Design review of a minibinder against Bacteroidales adenylate kinase

Target, adenylate kinase: MLNIILFGAPGAGKGTQSKELVKKYELAYISTGDILRKEMAEETALGLKAKDVINRGELLSDDLIIEIIEKAVEQAGEKGILFDGFPRTVAQAESLEKLLEHHSRHLSLVLSLEVPREELVERMLKRAKIEGRADDTEEVIQNRFREYEAKTKPVADFYEKQGVLHSVVGTGAVEEVFQRLTSEIDKVKQ

Starting binder, 65 residues: QDYKDVDEALKIIIEAIDEAEKKNEEVDYDDVFEASLKKLRKYEKKGKNPKLFKILENLLPIFFQ

Predicted structure:
Amino acid sequence: MLNIILFGAPGAGKGTQSKELVKKYELAYISTGDILRKEMAEETALGLKAKDVINRGELLSDDLIIEIIEKAVEQAGEKGILFDGFPRTVAQAESLEKLLEHHSRHLSLVLSLEVPREELVERMLKRAKIEGRADDTEEVIQNRFREYEAKTKPVADFYEKQGVLHSVVGTGAVEEVFQRLTSEIDKVKQ
Amino acid sequence: QDYKDVDEALKIIIEAIDEAEKKNEEVDYDDVFEASLKKLRKYEKKGKNPKLFKILENLLPIFFQ
Repeated sequence: MLNIILFGAPGAGKGTQSKELVKKYELAYISTGDILRKEMAEETALGLKAKDVINRGELLSDDLIIEIIEKAVEQAGEKGILFDGFPRTVAQAESLEKLLEHHSRHLSLVLSLEVPREELVERMLKRAKIEGRADDTEEVIQNRFREYEAKTKPVADFYEKQGVLHSVVGTGAVEEVFQRLTSEIDKVKQ
Repeated sequence: QDYKDVDEALKIIIEAIDEAEKKNEEVDYDDVFEASLKKLRKYEKKGKNPKLFKILENLLPIFFQ
């Protein structure tokens, strides 16, 4: 049973690769945003709890994020899981480990899509021009990458110490990147 | 409890996601944030709602982090 985390900086192609991985390995796709949107729209107990926090002008706590993830893991049943956008802190990573163990699962691997920063900046500037977002300067985009790297570094180090972090070159054609990702996944399945 | 502003922010974000997906195969935070701001400015014609802007700012990252 595969339980996979996919990391990638903005513009690395994480969304495209996630869709193809979910299809190939028949995974449940777990995104905190997707689940939260559904819970709030349906006004479930969890959704109303989240609405209360947001209505007060606050950010969701790690505890509430873990509740969201646990509900999704329960709903995944016997399927493997791809986690997207979670965990984002070491505390969340530690909670995820306990949560998976409670459900008789373990983390199979963490995939990190690596693209040189210069290439990411080029991709984001090109996209901004096509979409008419004149306010996106190189400085704004560089700052987003600095923030991303600062947030993800501690989490990546956490998983690297456990020996489950697999860096994958994210440059080249979409199919070439996909083959690199599946190669790493298929090694762990063995 | 009155969730009118949260519900409106959700509607704005969902519509912005839908529009961005029609334009791009891969949609990210910046795509949706800019589309959301464009929609929010329509509400400013009728009067300002700074609470709605703050809620949108806090809510949007959840969908893309």

The site had two sides. On one, binder helices 1 and 3 lay against the target's nonpolar L36, M40, I54, L59 and L60, bordered by R37, K51, D52 and N55. On the other, helix 2 and the loop before it met the target's G13 to G15 and its basic R127, R133 and R144. All structures and outcomes were computed, and none was confirmed by experiment.

Step 1 made D5E, E34F and F63M in the starting design, and computed binding went up. In helix 3, M63 kept the contacts with target G33 and R37 and added L36, perhaps through its flexibility. In helix 2, F34 exchanged target R133 for V140 and removed a negative charge near target D135. Position 5 had no steady contact either way. All three mutations were kept, with their separate shares unknown.

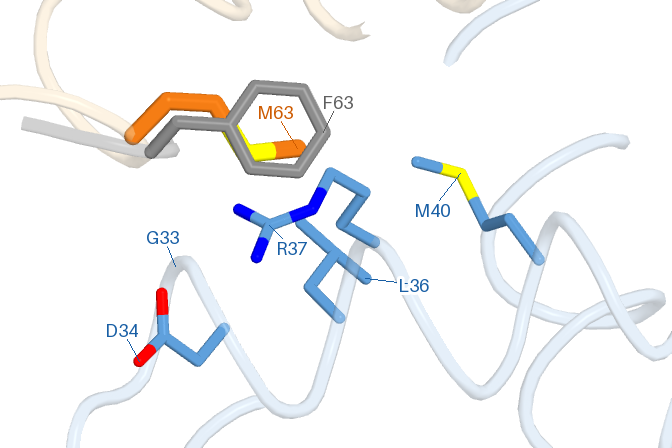
F63M beside target G33, L36 and R37, with the old side chain gray, the new one orange and target residues blue. Each close-up shows one of several predicted models, with close polar atoms joined by dashes; the discussion ignores those that don't recur across predictions.

In step 2, I14N and P61K raised computed binding over the best design so far, and both were carried forward. I14 in helix 1 had rested against target R37, whereas N14 hydrogen-bonded to it, plausibly a better match for arginine's polar end. Binder position 61 kept its backbone hydrogen bond to target R88, and the binder's I62 gained one too.

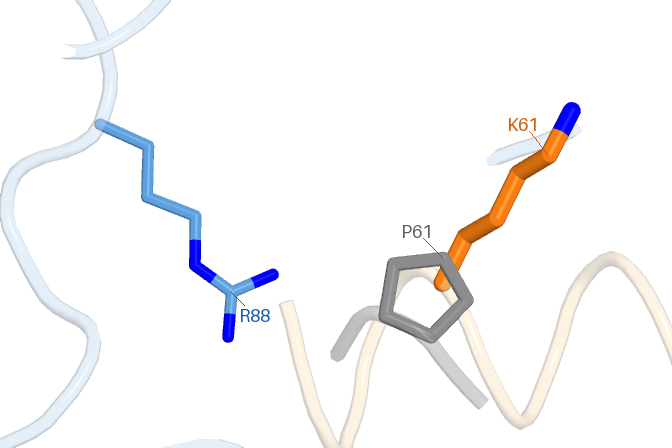
P61K beside target R88.

Step 3 tried K54L, I55F and M63I, which left computed binding about level and were not kept. All three helix 3 positions retained their partners, and F55 reached target N55 as well as I54. Binder Y3 and K51 lost their contacts with target N55, so gains and losses may have cancelled.

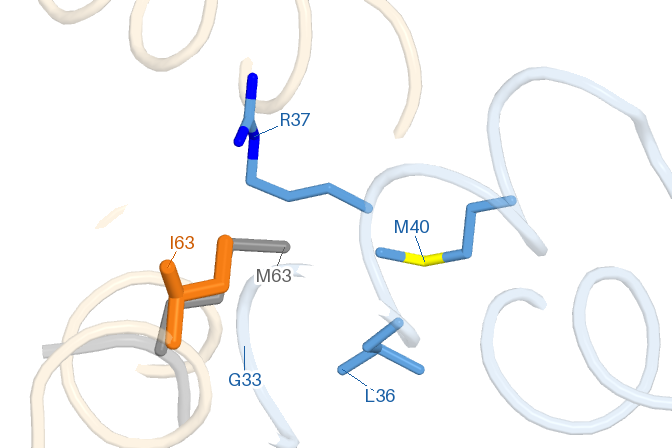
M63I near target G33, L36 and R37.

With A35Y and N58L in step 4, computed binding hardly moved. Y35 reached from helix 2 to target R133, where alanine had made no steady contact. L58 lay against target G57, E58 and L59 but gave up asparagine's hydrogen bond to the G57 backbone, possibly offsetting the added contact. The pair was set aside.

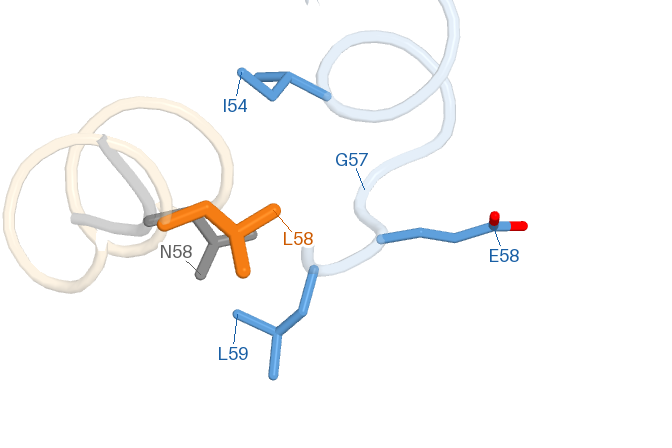
N58L alongside target G57, E58 and L59.

Step 5 combined D28T, L59A and I62F, and computed binding went down. T28 lost the loop's salt bridge to target R127, while A59 still touched target I54. Binder I62 had contacted target L36, L59 and L60 and bonded to R88, but F62 kept only L60, suggesting that a ring fitted this patch poorly. None was retained.

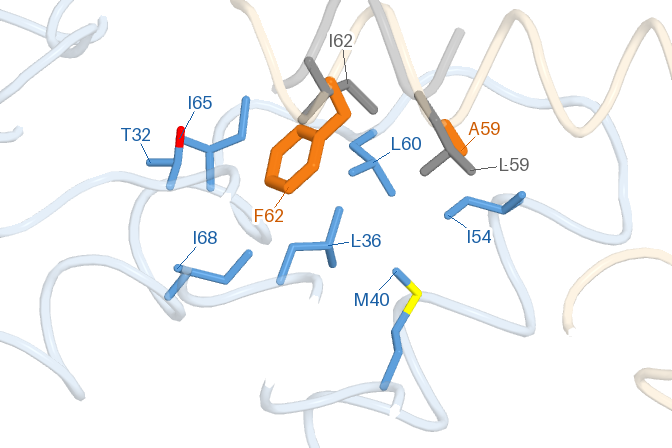
I62F and L59A among target L36, M40, I54 and L60.

L10M, A35G and L59E, in step 6, sent computed binding far down and were discarded. E59 put a charge against the nonpolar target I54, and binder I55 lost its contact there. Burying a carboxylate was a likely cost, though G35 may also have loosened helix 2. M10 in helix 1 kept target M40 and added R37.

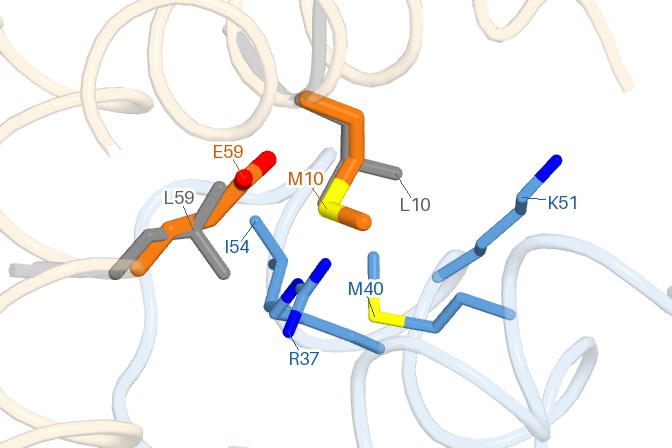
L59E and L10M near target R37, M40 and I54.

Step 7 introduced D28E, F33R and K48P, and computed binding rose. E28 gave up the salt bridge to target R127 and sat by P10 and G11. Position 33 lost its contact with target R144, and loop position 48 had no steady partner before or after. These local changes did not explain the gain, although binder E26 newly settled against target G13 and G15, and binder L59 against target M40. All three went forward.

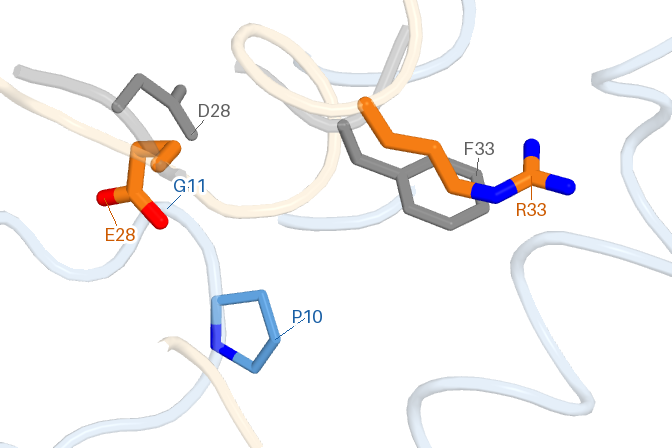
D28E and F33R with target P10 and G11, the old binder overlaid on the new pose.

After Y3M, K51Y and N58A in step 8, computed binding fell, so none was adopted. M3, near the binder's N-terminus, lacked tyrosine's contact with target L48 and its hydrogen bond to D52. A58 no longer reached target G57 or L59. Either loss could have mattered, while Y51 still bonded to target N55, at its backbone.

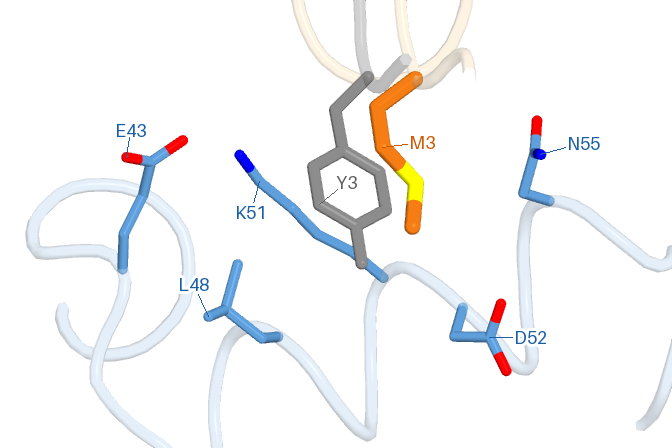
Y3M beside target L48, K51, D52 and N55.

Step 9 paired D31N with A35Y; computed binding went up, and both joined the best design so far. D31 in helix 2 had formed salt bridges with target R127 and R133 but lay close to the acidic E131. N31 hydrogen-bonded to both arginines, presumably without that repulsion. Y35 only grazed target E131 and R133, while binder E25 gained a salt bridge to R133, albeit near E131. A35Y had brought no net gain in step 4, but neither mutation was tested alone.

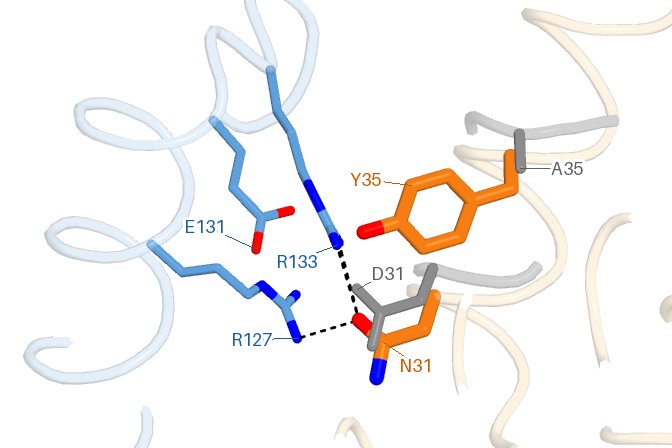
D31N and A35Y near target R127, E131 and R133.

Y3F, I13L and E25S lowered computed binding in step 10 and were dropped. Lacking the hydroxyl, F3 lost the hydrogen bond to target D52, and it also left L48. S25 gave up the loop's salt bridge to target R133. Closer contact between L13 in helix 1 and target R37 apparently did not compensate.

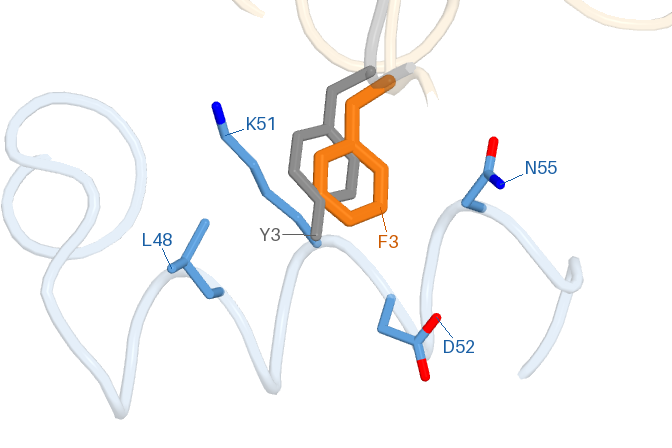
Y3F beside target L48, K51, D52 and N55.

Step 11 made D7G and I55T, and computed binding dropped steeply. G7 lost the salt bridge to target K51 and may have destabilized helix 1, despite removing a like charge near target E43. The smaller, more polar T55 only brushed target I54. Binder Y3 also came away from target L48 and lost its bond to D52. Neither mutation was kept.

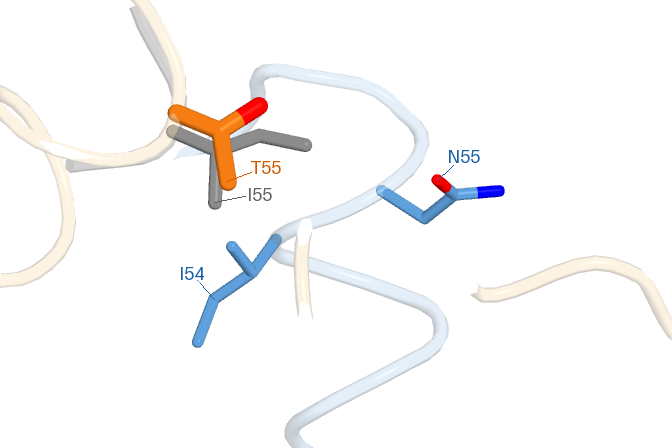
I55T next to target I54 and N55.

In step 12, E25H and E26K took computed binding down and were rejected. H25 lost the salt bridge to target R133. Binder E26 had lain against target G13 and G15 and hydrogen-bonded to the backbone of G15 and T16, whereas K26 kept only a bond to the T16 side chain. Such glycine-rich segments commonly cradle phosphate, which may explain a preference for a carboxylate.

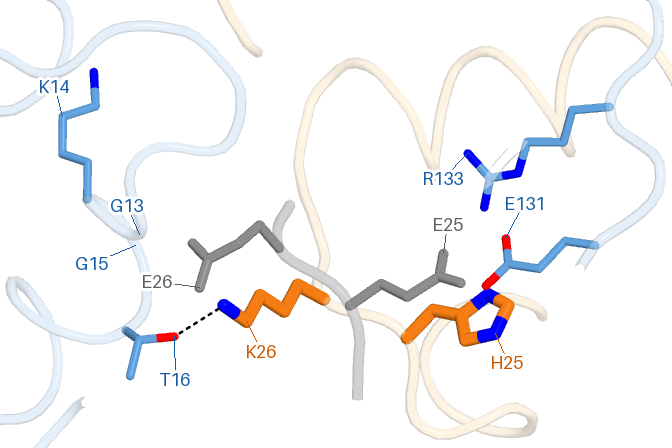
E26K and E25H with target G13 to T16, E131 and R133.

Step 13 tested Y3E and K61R, and computed binding declined. E3 lost target L48 and placed a negative charge by target D52. R61 exchanged the backbone bond to target R88 for a salt bridge with E147, which seemingly fell short of covering the losses. The best design so far stood.

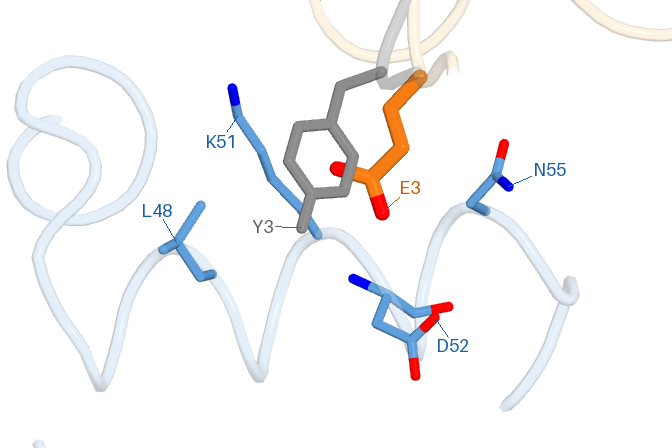
Y3E beside target L48, K51, D52 and N55.

With V6F and I55V in step 14, computed binding went sharply down, and both were abandoned. The shorter V55 no longer reached target I54. F6 in helix 1 kept target I54 and traded N55 for M40 and K51. Its bulk may have displaced binder Y3, which stopped resting against target L48 and D52.

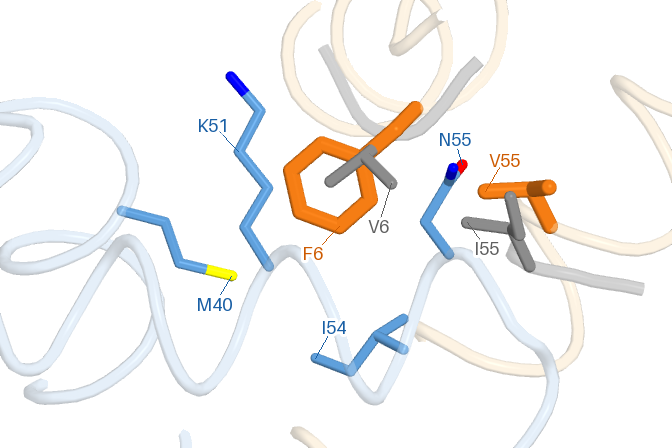
V6F and I55V among target M40, K51, I54 and N55.

Step 15 brought D2G, F34Y and Y35K, which reduced computed binding. G2 lost the backbone hydrogen bond to target N55. K35 set a positive charge near target R133, a probable repulsion, and binder E25 lost its salt bridge there. Y34 added a bond to the backbone of target E131, but the set was not carried forward.

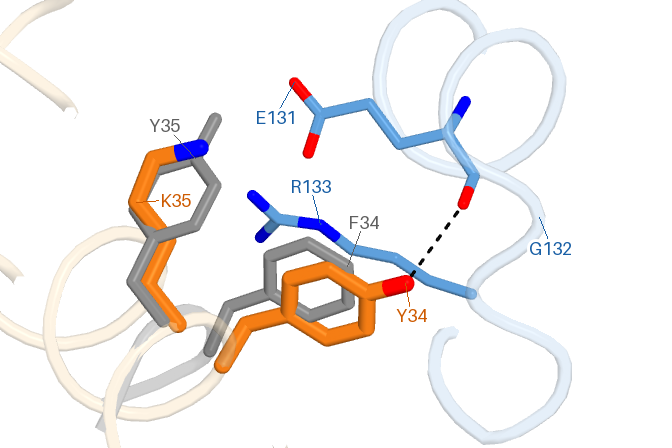
F34Y and Y35K near target E131, G132 and R133.

Step 16 made I17V and E26I, and computed binding went down. V17 in helix 1 scarcely reached target R37, against which isoleucine had rested. I26 could not make glutamate's hydrogen bonds to target G15 and T16, consistent with step 12. Neither was retained.

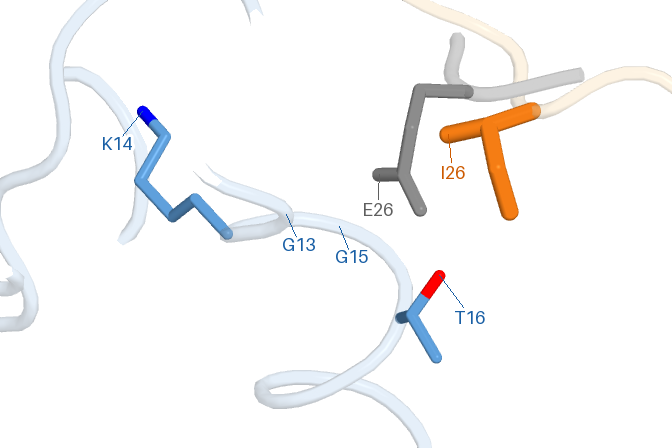
E26I beside target G13, K14, G15 and T16.

The best design overall came from step 9 and carried D5E, I14N, D28E, D31N, F33R, E34F, A35Y, K48P, P61K and F63M. Its computed binding was far above that of the start, and its interface was predicted with confidence.

Final binder: QDYKEVDEALKIINEAIDEAEKKNEEVEYDNVRFYSLKKLRKYEKKGPNPKLFKILENLLKIMFQ

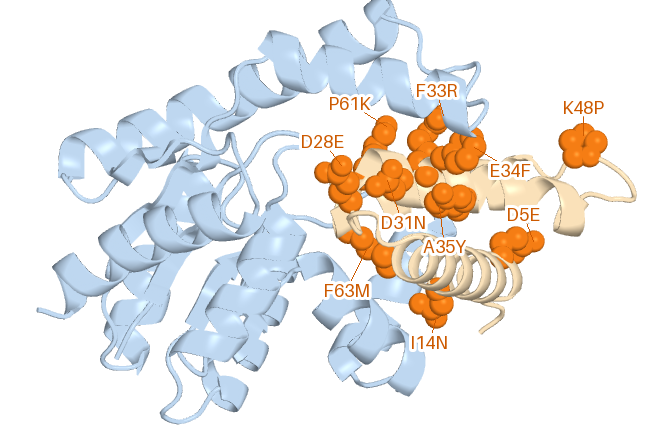
The whole final complex, with the target pale blue, the binder pale orange and side chains that differ from the start as orange spheres.

Because mutations always came in groups, the preferences at single positions remained inferences. The predictions favored an aliphatic core of binder V6, L10, I55, L59, I62 and M63 over target L36, M40, I54, L59 and L60. At its rim they favored the ring and hydroxyl of binder Y3 against target L48 and D52, an acidic D7 for target K51, N14 and I17 for target R37, and an amide at N58 for the target G57 backbone, though leucine appeared tolerable there. Across the site, they favored binder carboxylates at E26 for target G15 and T16 and at E25 for target R133, with a neutral N31 where target R127 and R133 adjoined E131.

The largest predicted losses accompanied changes around target I54: a charge at binder position 59, a smaller side chain at 55, or a ring at 6. The predictions also disfavored designs that replaced binder Y3 or E26, put glycine within a helix or phenylalanine at 62, or brought a positive charge close to target R133.